A nanobody against a DUF3006 family protein, round by round

The target is a DUF3006 family protein from Planococcaceae, and the binder is a nanobody of 116 residues.

Target sequence: MRDTMTKYTIDRMEDGYYVLLDREDEEQEWLLPVTAVIGDVEEGDIVSVTVCETEENRTYELTRHEEERKAQEDYVRQLLEKLQKKNKKDV
Starting nanobody: QVQLQESGGGLVQAGGSLRLSCVASGRIPSSSLMVWFRQAPGKERKFVAAIYNRREYYAESVKGRFTISRDNAKNTVHLQMNSLKPEDTAVYYCHSVSPLKGSEYWGKGTQVTVSS

Backbone model:
Amino acid sequence: MRDTMTKYTIDRMEDGYYVLLDREDEEQEWLLPVTAVIGDVEEGDIVSVTVCETEENRTYELTRHEEERKAQEDYVRQLLEKLQKKNKKDV
Amino acid sequence: QVQLQESGGGLVQAGGSLRLSCVASGRIPSSSLMVWFRQAPGKERKFVAAIYNRREYYAESVKGRFTISRDNAKNTVHLQMNSLKPEDTAVYYCHSVSPLKGSEYWGKGTQVTVSS
Repeated sequence: MRDTMTKYTIDRMEDGYYVLLDREDEEQEWLLPVTAVIGDVEEGDIVSVTVCETEENRTYELTRHEEERKAQEDYVRQLLEKLQKKNKKDV
Repeated sequence: QVQLQESGGGLVQAGGSLRLSCVASGRIPSSSLMVWFRQAPGKERKFVAAIYNRREYYAESVKGRFTISRDNAKNTVHLQMNSLKPEDTAVYYCHSVSPLKGSEYWGKGTQVTVSS
């Protein structure tokens, strides 16, 4: 069964917000104030978001999905290895 | 659709420097793989450098001389080329690959000519 929990990529930090991209539709941005985010995240992290709301405030707990990030990084590494091998063919 | 446009090429003497820029016309996610290639006359397009999630990758022939960088706010990728050699003469192309969707975009290229 596929994981049905929505996941986001931390695309950038801009004007005091994290900009999250929906991994199923990267045109959909979700802006989270940095001051309301719980979790130590960086650009390129794949996260899920838990909205924590009390009577007085709203915070966003970001959970990193490190295995999925590593899988994507491994895929990219494989692409780069192919490009580097192509360079050697023209010696 | 996204269009990539390179700039900053030109004629330079060996030992000199140039800084190439690649600007995208639409939003490219910061987790896209951005690549510089080059193509010398009569040769196949060759990998030069890439950047993915702040990790930099270089062809052996350019390590220590070229630096790739990315400015996600300006939707721009740069290639700083130092200690240029005549063998660096080529058309330099910017390329974008989405690891999620497999979308690929190519720039039209910018000519770099290094004279001895």

All structures and outcomes below are computed, not measured: the effect of each change is inferred from how a structure prediction model rates the interface. Numbering is sequential along each chain.

Q: Round 1 makes P29A/P99D in the starting nanobody. Pro29, in CDR1, lies against the target's Leu21 and Glu26; Pro99, in CDR3, covers the target's Gln72 and Tyr75. What happens when one proline shrinks and the other becomes an acid?

A: The pair is predicted to impair binding, so the start remains the current lead. Asp99 forms a salt bridge with the target's Arg23 but gives up the contact with Gln72 and Tyr75, while Ala29 only grazes Asp11 and Leu21. The new charge pair probably doesn't repay the lost contact area, though the round can't say which change costs more.

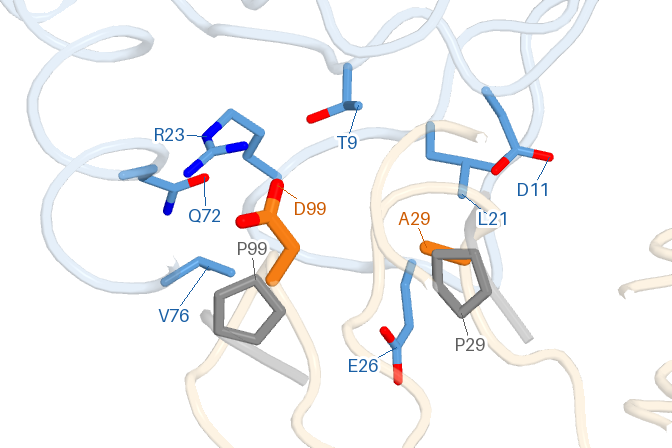
P29A and P99D near the target's Leu21, Arg23, Glu26 and Gln72, with the old side chains in gray, the new ones in orange and the target's residues in blue. Dashes in these pictures mark polar contacts in a single prediction; the text goes by what most predictions agree on, which may be fewer bonds.

Q: Round 2 tries R27I/R54T. Arg27 (CDR1) sits near the target's Arg12, a like charge, and Arg54 (CDR2) forms a salt bridge with the target's Glu43. Does the interface need these two positive charges?

A: This round is expected to hurt, and the lead stays put. Ile27 makes only slight contact with the target's Glu29, and Thr54 has no lasting contact at all. A likely factor is the lost salt bridge, since threonine is short and uncharged.

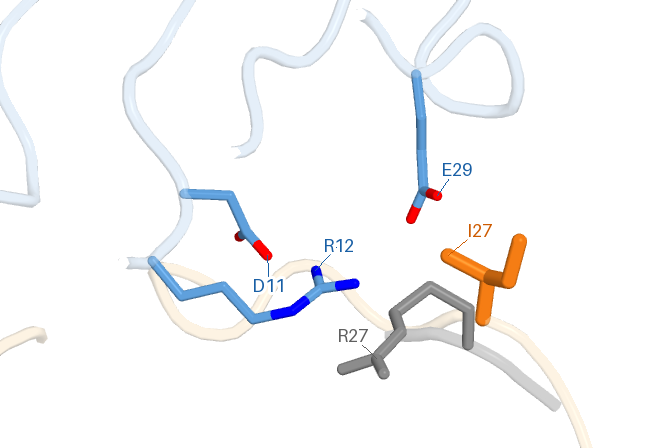
R27I beside the target's Asp11, Arg12 and Glu29.

Q: Round 3 pairs R27D with Y52R. Arg27 is still close to the target's Arg12. Tyr52, in CDR2, hydrogen-bonds to the target's Gln72 and lies against Glu73 and Val76. Could opposite charges at these places serve better?

A: The combination is computed to be strongly unfavorable and is dropped. The model can't place the new side chains reliably, so there are no contacts to read and the cause stays open.

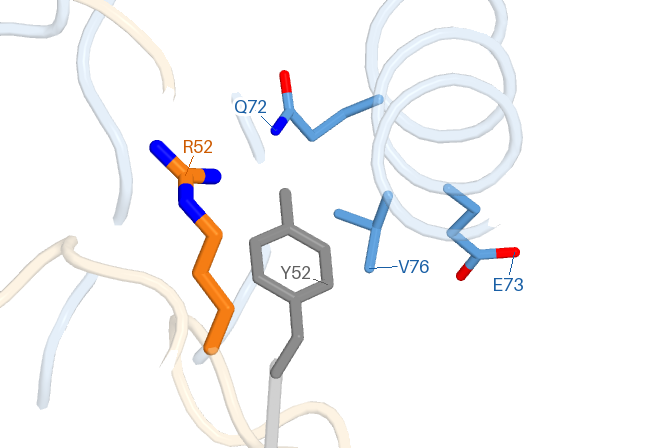
Y52R near the target's Gln72, Glu73 and Val76.

Q: Round 4 brings S98N/L100N, both in CDR3. Ser98 hardly meets the target's Glu26, while Leu100 lies against the target's Arg23 and Glu26. What do two asparagines do here?

A: They are predicted to improve binding, and both are carried forward in a new current lead. Asn98 hydrogen-bonds to the target's Glu26. The Asn100 side chain hydrogen-bonds to Arg23, including its backbone, and to Glu26. The neighboring Lys101 also gains hydrogen bonds to the backbone of the target's Arg23 and Glu24. Polar amides plausibly suit this charged patch better than a greasy leucine.

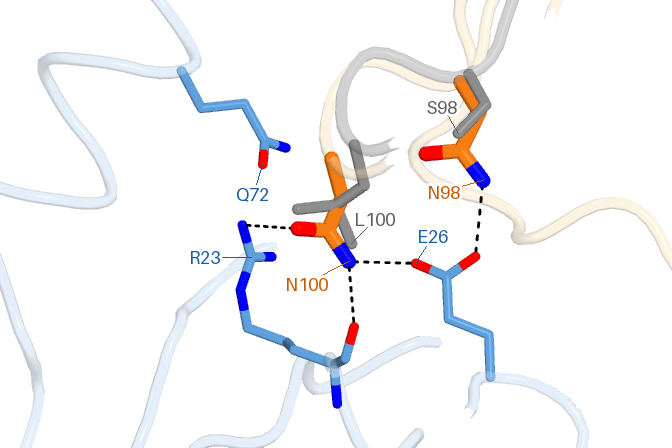
S98N and L100N facing the target's Arg23, Glu26 and Gln72.

Q: Round 5 adds S31Y/L33D to that lead. In CDR1, Ser31 only brushes the target's Thr9, Asp11 and Gln72, whereas Leu33 is set against Val76, Leu79 and Leu80. What follows from enlarging one and charging the other?

A: Together they are predicted to be tolerated, with no real gain, so neither is kept. Tyr31 covers the target's Thr9 and Gln72 and hydrogen-bonds to Glu26. Asp33 still meets Val76 and Leu80 but loses Leu79. The whole pose shifts, and Arg55 loses its salt bridge with the target's Glu73. Tyr31's gains may be masking a cost from the acid among greasy residues.

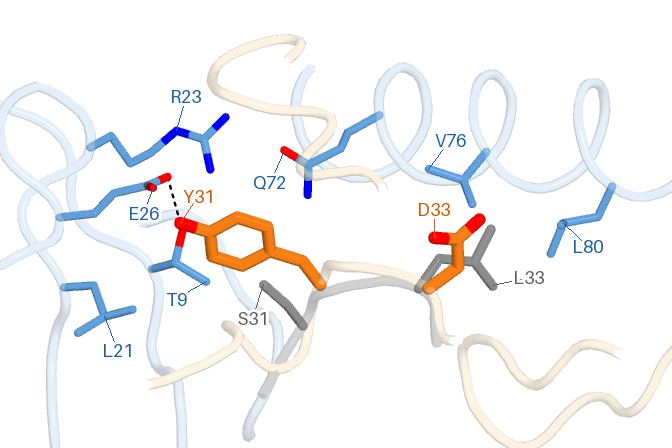
S31Y and L33D among the target's Thr9, Glu26, Gln72, Val76 and Leu80.

Q: Round 6 tests P29H/N100V. Pro29 now rests on the target's Leu21, and Asn100 holds its hydrogen bonds to Arg23 and Glu26. How does the lead fare with a histidine and a valine there?

A: A large loss is predicted, and the lead is unchanged. His29 does well on paper, touching Leu21 and Glu26 and hydrogen-bonding to the latter. Val100, however, has only faint contacts, and Lys101 loses its hydrogen bonds as well. Valine's side chain can't hydrogen-bond, which probably matters here.

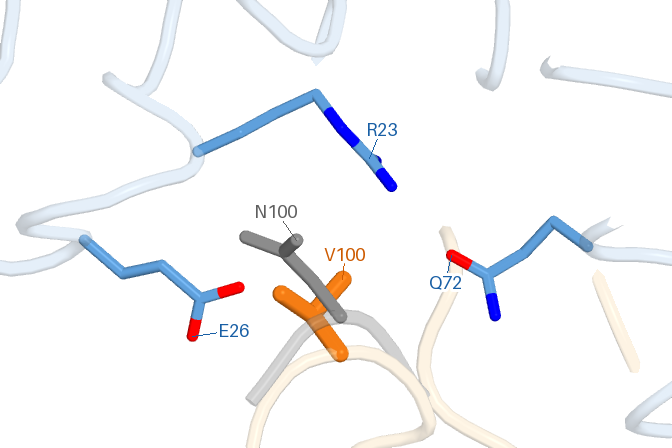
N100V near the target's Arg23, Glu26 and Gln72.

Q: Round 7 makes P29V/K101R. Pro29 touches the target's Leu21. Lys101, in CDR3, hydrogen-bonds to the backbone of the target's Arg23 and Glu24 and lies along Glu24. Does swapping like for like change much?

A: Little changes: the pair is predicted to be tolerated, and the lead stands. Val29 reaches Leu21 and Glu26. Arg101 keeps the hydrogen bond to Arg23's backbone and forms a salt bridge with Glu24. Both replacements keep the general character of the originals, which fits the level result.

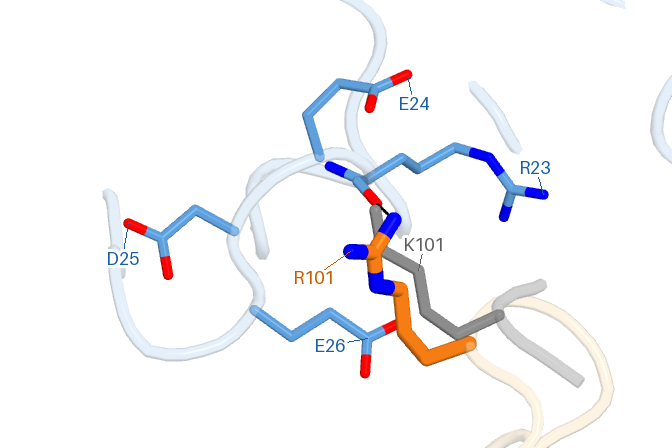
K101R beside the target's Arg23, Glu24 and Glu26.

Q: Round 8 examines S31N/Y52W. Ser31 has only loose contact with the target's Thr9, Asp11 and Gln72; Tyr52 hydrogen-bonds to Gln72 and covers Glu73 and Val76. What does a larger aromatic ring do, with an amide nearby?

A: Binding is expected to be about the same, so the lead is kept. Asn31 now hydrogen-bonds to Gln72 and Trp52 doesn't, although Trp52 still covers Glu73 and Val76. One hydrogen bond seems to stand in for the other, even though Arg55 loses its salt bridge with Glu73.

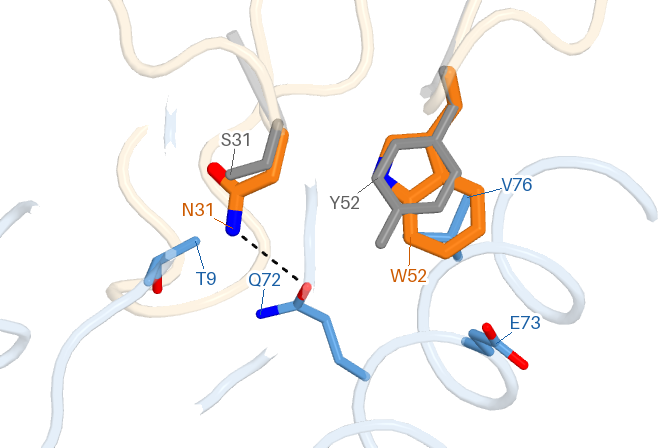
S31N and Y52W near the target's Thr9, Gln72, Glu73 and Val76.

Q: Round 9 makes N53L/R54K, side by side in CDR2. Asn53 scarcely meets the target's Gly44, Arg69 and Glu73, and Arg54 holds a salt bridge with Glu43. What comes of a greasier residue next to a different positive one?

A: The pair is predicted to be advantageous and joins the two asparagines in the current lead. Leu53 settles against the target's Gly44, and Lys54 preserves the salt bridge with Glu43. The added contact from leucine is a plausible source of the gain, though the two changes were never separated.

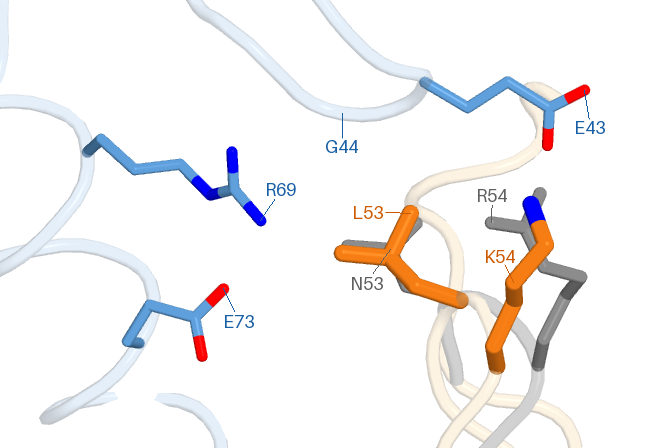
N53L and R54K near the target's Glu43, Gly44, Arg69 and Glu73.

Q: Round 10 tries A50D/N100M. Ala50, in CDR2, just reaches the target's Leu80; Asn100 has its hydrogen bonds to Arg23 and Glu26. Can an acid and a long, flexible side chain do as well?

A: They are computed to be unfavorable, and the lead holds. Asp50 lies against Leu80 and hydrogen-bonds to the target's Gln84. Met100 still covers Arg23 but has lost every hydrogen bond. Elsewhere, Phe47's backbone hydrogen bond to the target's Asn87 disappears. The lost polar contacts at 100 probably contribute.

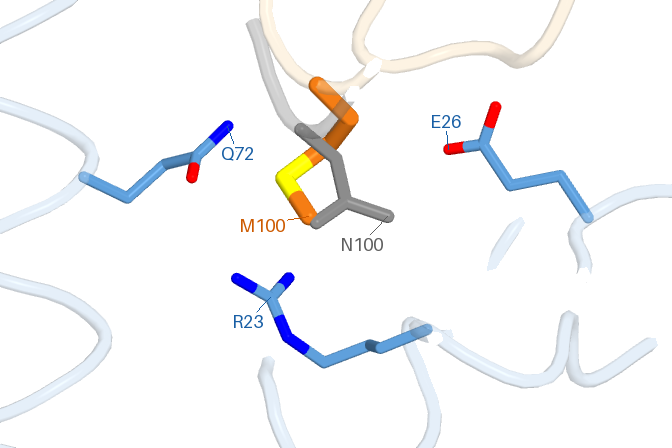
N100M near the target's Arg23, Glu26 and Gln72.

Q: Round 11 combines Y57L with P99Y. Tyr57 (CDR2) rests on the target's Leu80, and Pro99 (CDR3) covers Gln72, Tyr75 and Val76. Is either shape essential?

A: Apparently not: the pair is predicted to be tolerated, without displacing the lead. Leu57 touches Leu80 and Gln84, and Tyr99 keeps Gln72 and Tyr75 while losing Val76. Both new side chains can still make nonpolar contact, which may be enough.

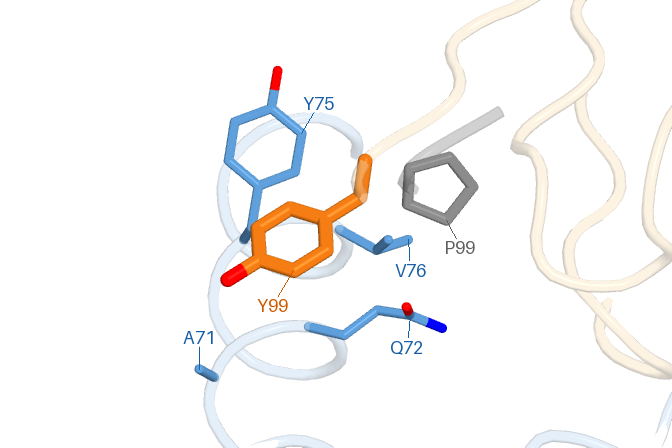
P99Y against the target's Gln72, Tyr75 and Val76.

Q: Round 12 takes R27Q/S30K in CDR1. Arg27 is near the target's Arg12. Ser30 hydrogen-bonds to Asp11 through its own backbone, and its side chain hydrogen-bonds to Asp11's backbone. What if the positive charge moves from 27 to 30?

A: No clear difference is predicted, so the lead remains. Gln27 has only light contact with the target's Arg12 and Glu29. Lys30 keeps its backbone hydrogen bond to Asp11 and forms a salt bridge with Glu43, but also crowds Arg12. That mix of attraction and like charge may explain the even result.

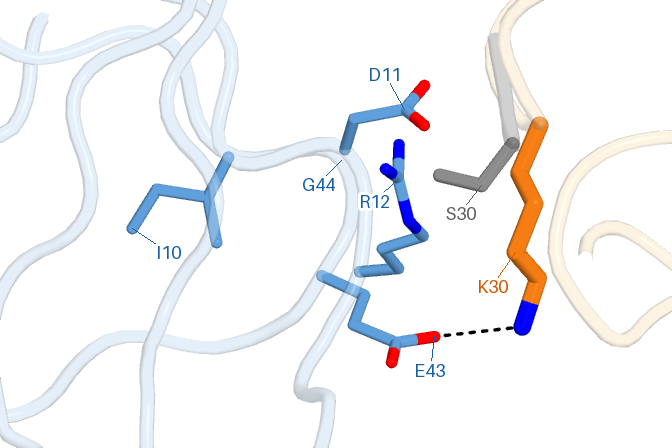
S30K near the target's Asp11, Arg12 and Glu43.

Q: Round 13 makes L33F/K101T. Leu33 lies on the target's Leu79 and Leu80. Lys101 hydrogen-bonds to the backbone of Arg23 and Glu24 and touches Glu24 and Glu26. Does a bigger ring offset a shorter, uncharged side chain?

A: The round is expected to help, and both changes enter the current lead. Phe33 spans the target's Val76, Leu79, Leu80 and Leu83. Thr101 keeps only Glu26. Arg27 gains a salt bridge with Glu29, and Ser31 gains hydrogen bonds to Asp11. The larger aromatic surface among greasy residues is the likeliest benefit, though it isn't isolated from K101T.

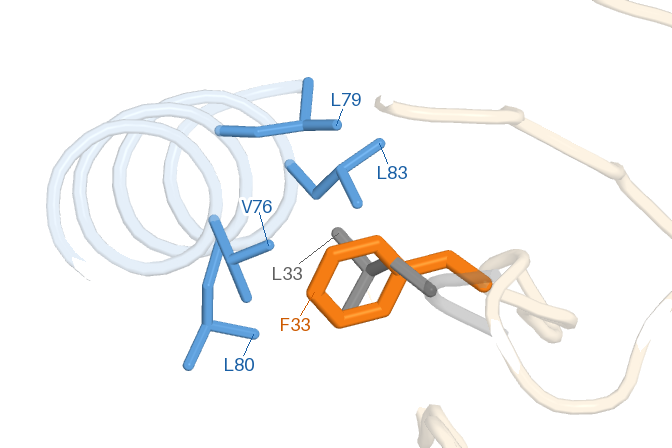
L33F among the target's Val76, Leu79, Leu80 and Leu83.

Q: Round 14 puts rings at two more places with S30Y/L53F. Ser30 holds Asp11 by a backbone hydrogen bond, and Leu53 touches the target's Gly44. Does more aromatic surface keep paying?

A: Here it is predicted to be neutral, and the lead is retained. Tyr30 keeps the backbone hydrogen bond and covers Asp11 and Arg12; Phe53 covers Asp11, Glu43 and Gly44. The extra contacts don't explain why nothing is gained.

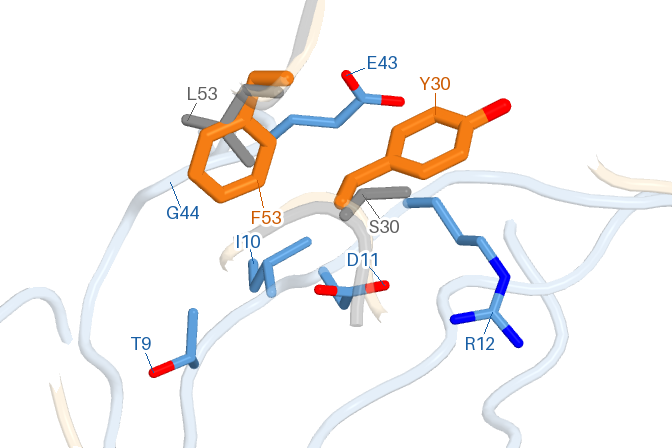
S30Y and L53F near the target's Asp11, Arg12, Glu43 and Gly44.

Q: Round 15 removes two arginines with R27P/R55L. Arg27 now has its salt bridge with the target's Glu29. Arg55, in CDR2, has one with Glu73 while sitting near Arg69, a like charge. How much do they matter?

A: The pair is predicted to be badly damaging, and the lead is untouched. Pro27 finds no lasting partner, Leu55 only skims the target's Arg77, and the pose shifts. Losing two salt bridges at once is a reasonable explanation, but their shares can't be divided.

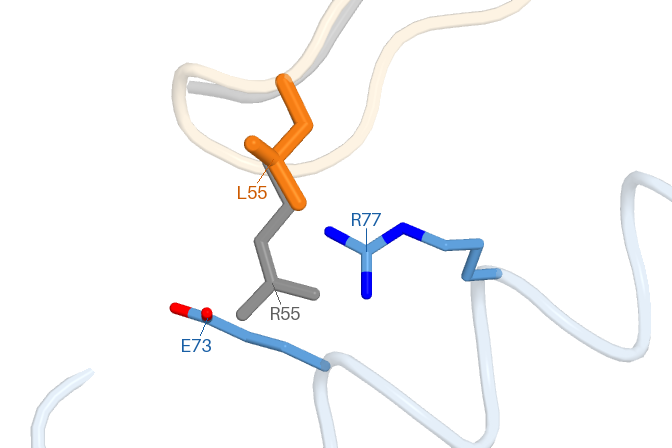
R55L with the target's Glu73 and Arg77, the old binder laid onto the new pose.

Q: Round 16 makes S31L/N98H. Ser31 hydrogen-bonds to the target's Asp11 through both backbone and side chain, and Asn98 hydrogen-bonds to Glu26. Can leucine and histidine take over?

A: They are predicted to impair binding severely, so the lead stays. Leu31 covers Thr9, Leu21 and Glu26 but no longer hydrogen-bonds to Asp11, and Ser30's backbone hydrogen bond to Asp11 goes too. His98 still hydrogen-bonds to Glu26. The lost hold on Asp11 may contribute, yet the contacts don't fully account for so large a drop.

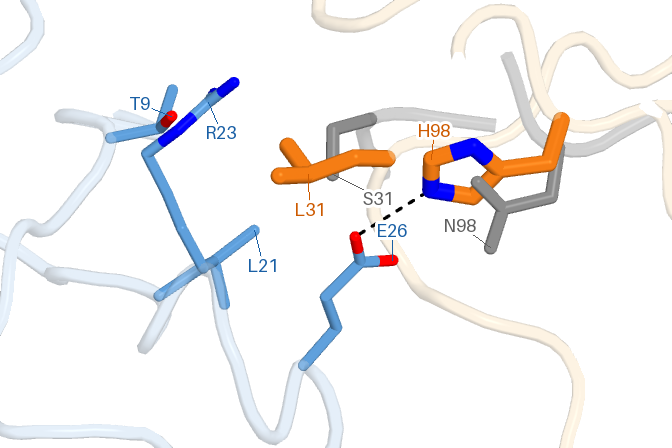
S31L and N98H near the target's Thr9, Leu21 and Glu26, the old binder laid onto the new pose.

Q: Round 17 tests R27Y/P29N. Arg27 holds its salt bridge with the target's Glu29, and Pro29 rests on Leu21. Will hydrogen-bonding side chains do instead?

A: They are computed to be unfavorable, and the lead is kept. Tyr27 touches Leu21 and Glu27 and hydrogen-bonds to Glu29; Asn29 stays on Leu21 and hydrogen-bonds to Glu26. The contact count looks healthy, so the lost charge pairing at 27 is only a tentative reason.

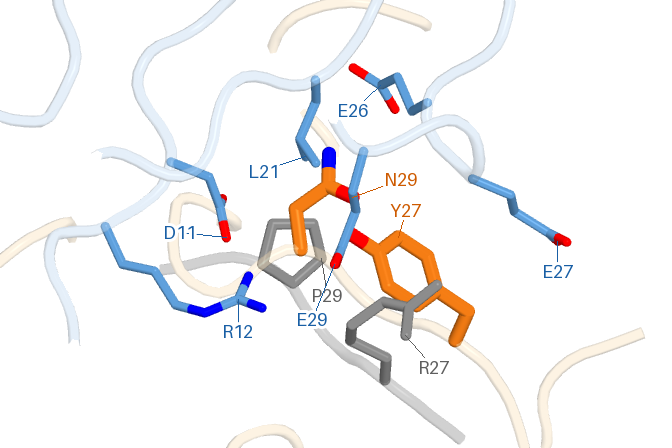
R27Y and P29N near the target's Leu21, Glu26 and Glu29.

Q: Round 18 places tyrosines at two sites, K54Y/N100Y. Lys54 has the salt bridge with the target's Glu43, and Asn100 the hydrogen bonds to Arg23 and Glu26. Can aromatic contact replace them?

A: A large loss is predicted, and the lead survives. Tyr54 still lies on Glu43 but without a salt bridge, and Tyr100 covers Arg23 and Gln72 without a hydrogen bond. Ring contact seems a poor substitute for polar and charged pairing here.

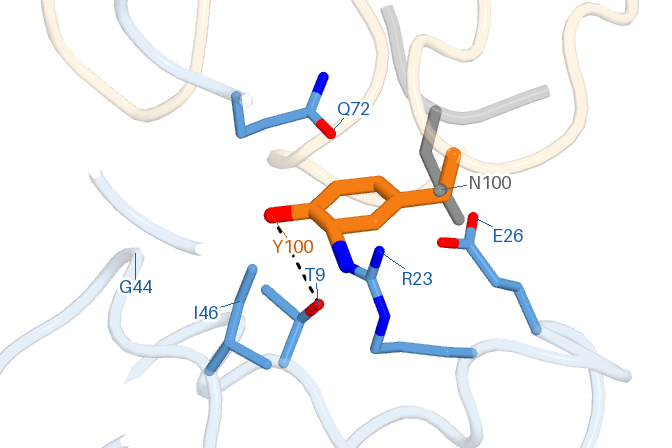
N100Y near the target's Arg23, Glu26 and Gln72.

Q: Round 19 trims two side chains with S30A/Y57N. Ser30 touches the target's Asp11 and hydrogen-bonds to it through its backbone; Tyr57 rests on Leu80. What is lost?

A: Very little: the pair is predicted to be tolerated, and the lead doesn't change. Ala30 keeps both the contact and the backbone hydrogen bond, which doesn't depend on the side chain, and Asn57 still meets Leu80.

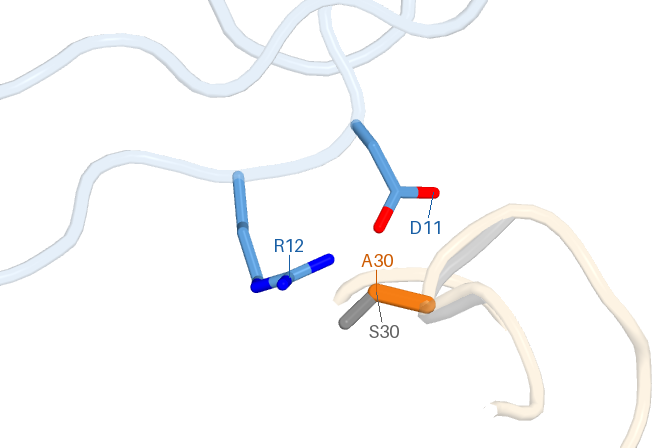
S30A beside the target's Asp11 and Arg12.

The overall best is therefore the lead set in round 13, carrying L33F, N53L, R54K, S98N, L100N and K101T. It is predicted to be far better than the start.

Final nanobody: QVQLQESGGGLVQAGGSLRLSCVASGRIPSSSFMVWFRQAPGKERKFVAAIYLKREYYAESVKGRFTISRDNAKNTVHLQMNSLKPEDTAVYYCHSVNPNTGSEYWGKGTQVTVSS

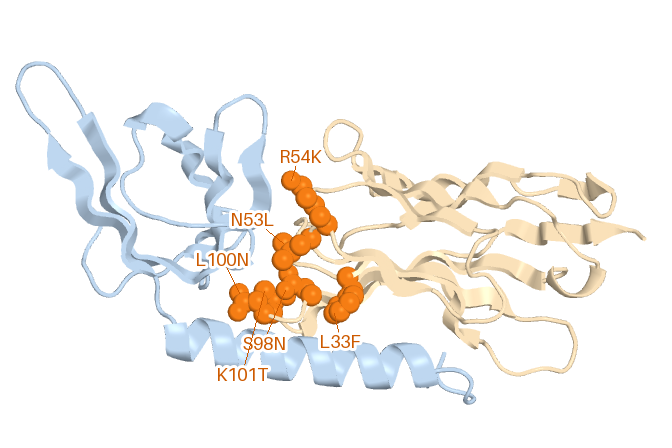
The whole final complex, with the target in pale blue, the binder in pale orange and the side chains that differ from the start as orange spheres.

What does this target want from a binder? The clearest lesson is at binder position 100. The predictions favor asparagine, which hydrogen-bonds to the target's Arg23 and Glu26. Valine, methionine and tyrosine all lose those bonds, and every round containing them is predicted to be worse, though always with a partner change. Asparagine at 98 also suits Glu26.

At 33, the predictions favor a large aromatic side chain against the target's Val76, Leu79, Leu80 and Leu83. Aspartate there came out level, but only alongside S31Y, so its cost is uncertain. At 54, a positive charge facing Glu43 is favored: arginine and lysine both keep the salt bridge, while threonine and tyrosine lose it in losing rounds. Leucine at 53 adds contact with Gly44, and phenylalanine does no better.

Other positions are more forgiving. At 30, lysine, tyrosine and alanine all come out level, each keeping the backbone hydrogen bond to Asp11. Position 57 accepts leucine or asparagine, and 101 doesn't need a positive charge. Position 99 accepts tyrosine, but aspartate appears in a losing round.

Some cautions remain tentative because the changes came in pairs. It seems wise to avoid leucine at 31 and 55, arginine at 52, and isoleucine, aspartate, proline or tyrosine at 27, where glutamine was tolerated. At 29, valine was tolerated, while alanine, histidine and asparagine appear only in losing rounds. Overall, the predictions favor greasy, aromatic surface against the target's leucine-rich helix, and polar or charged partners for its arginine and acidic residues.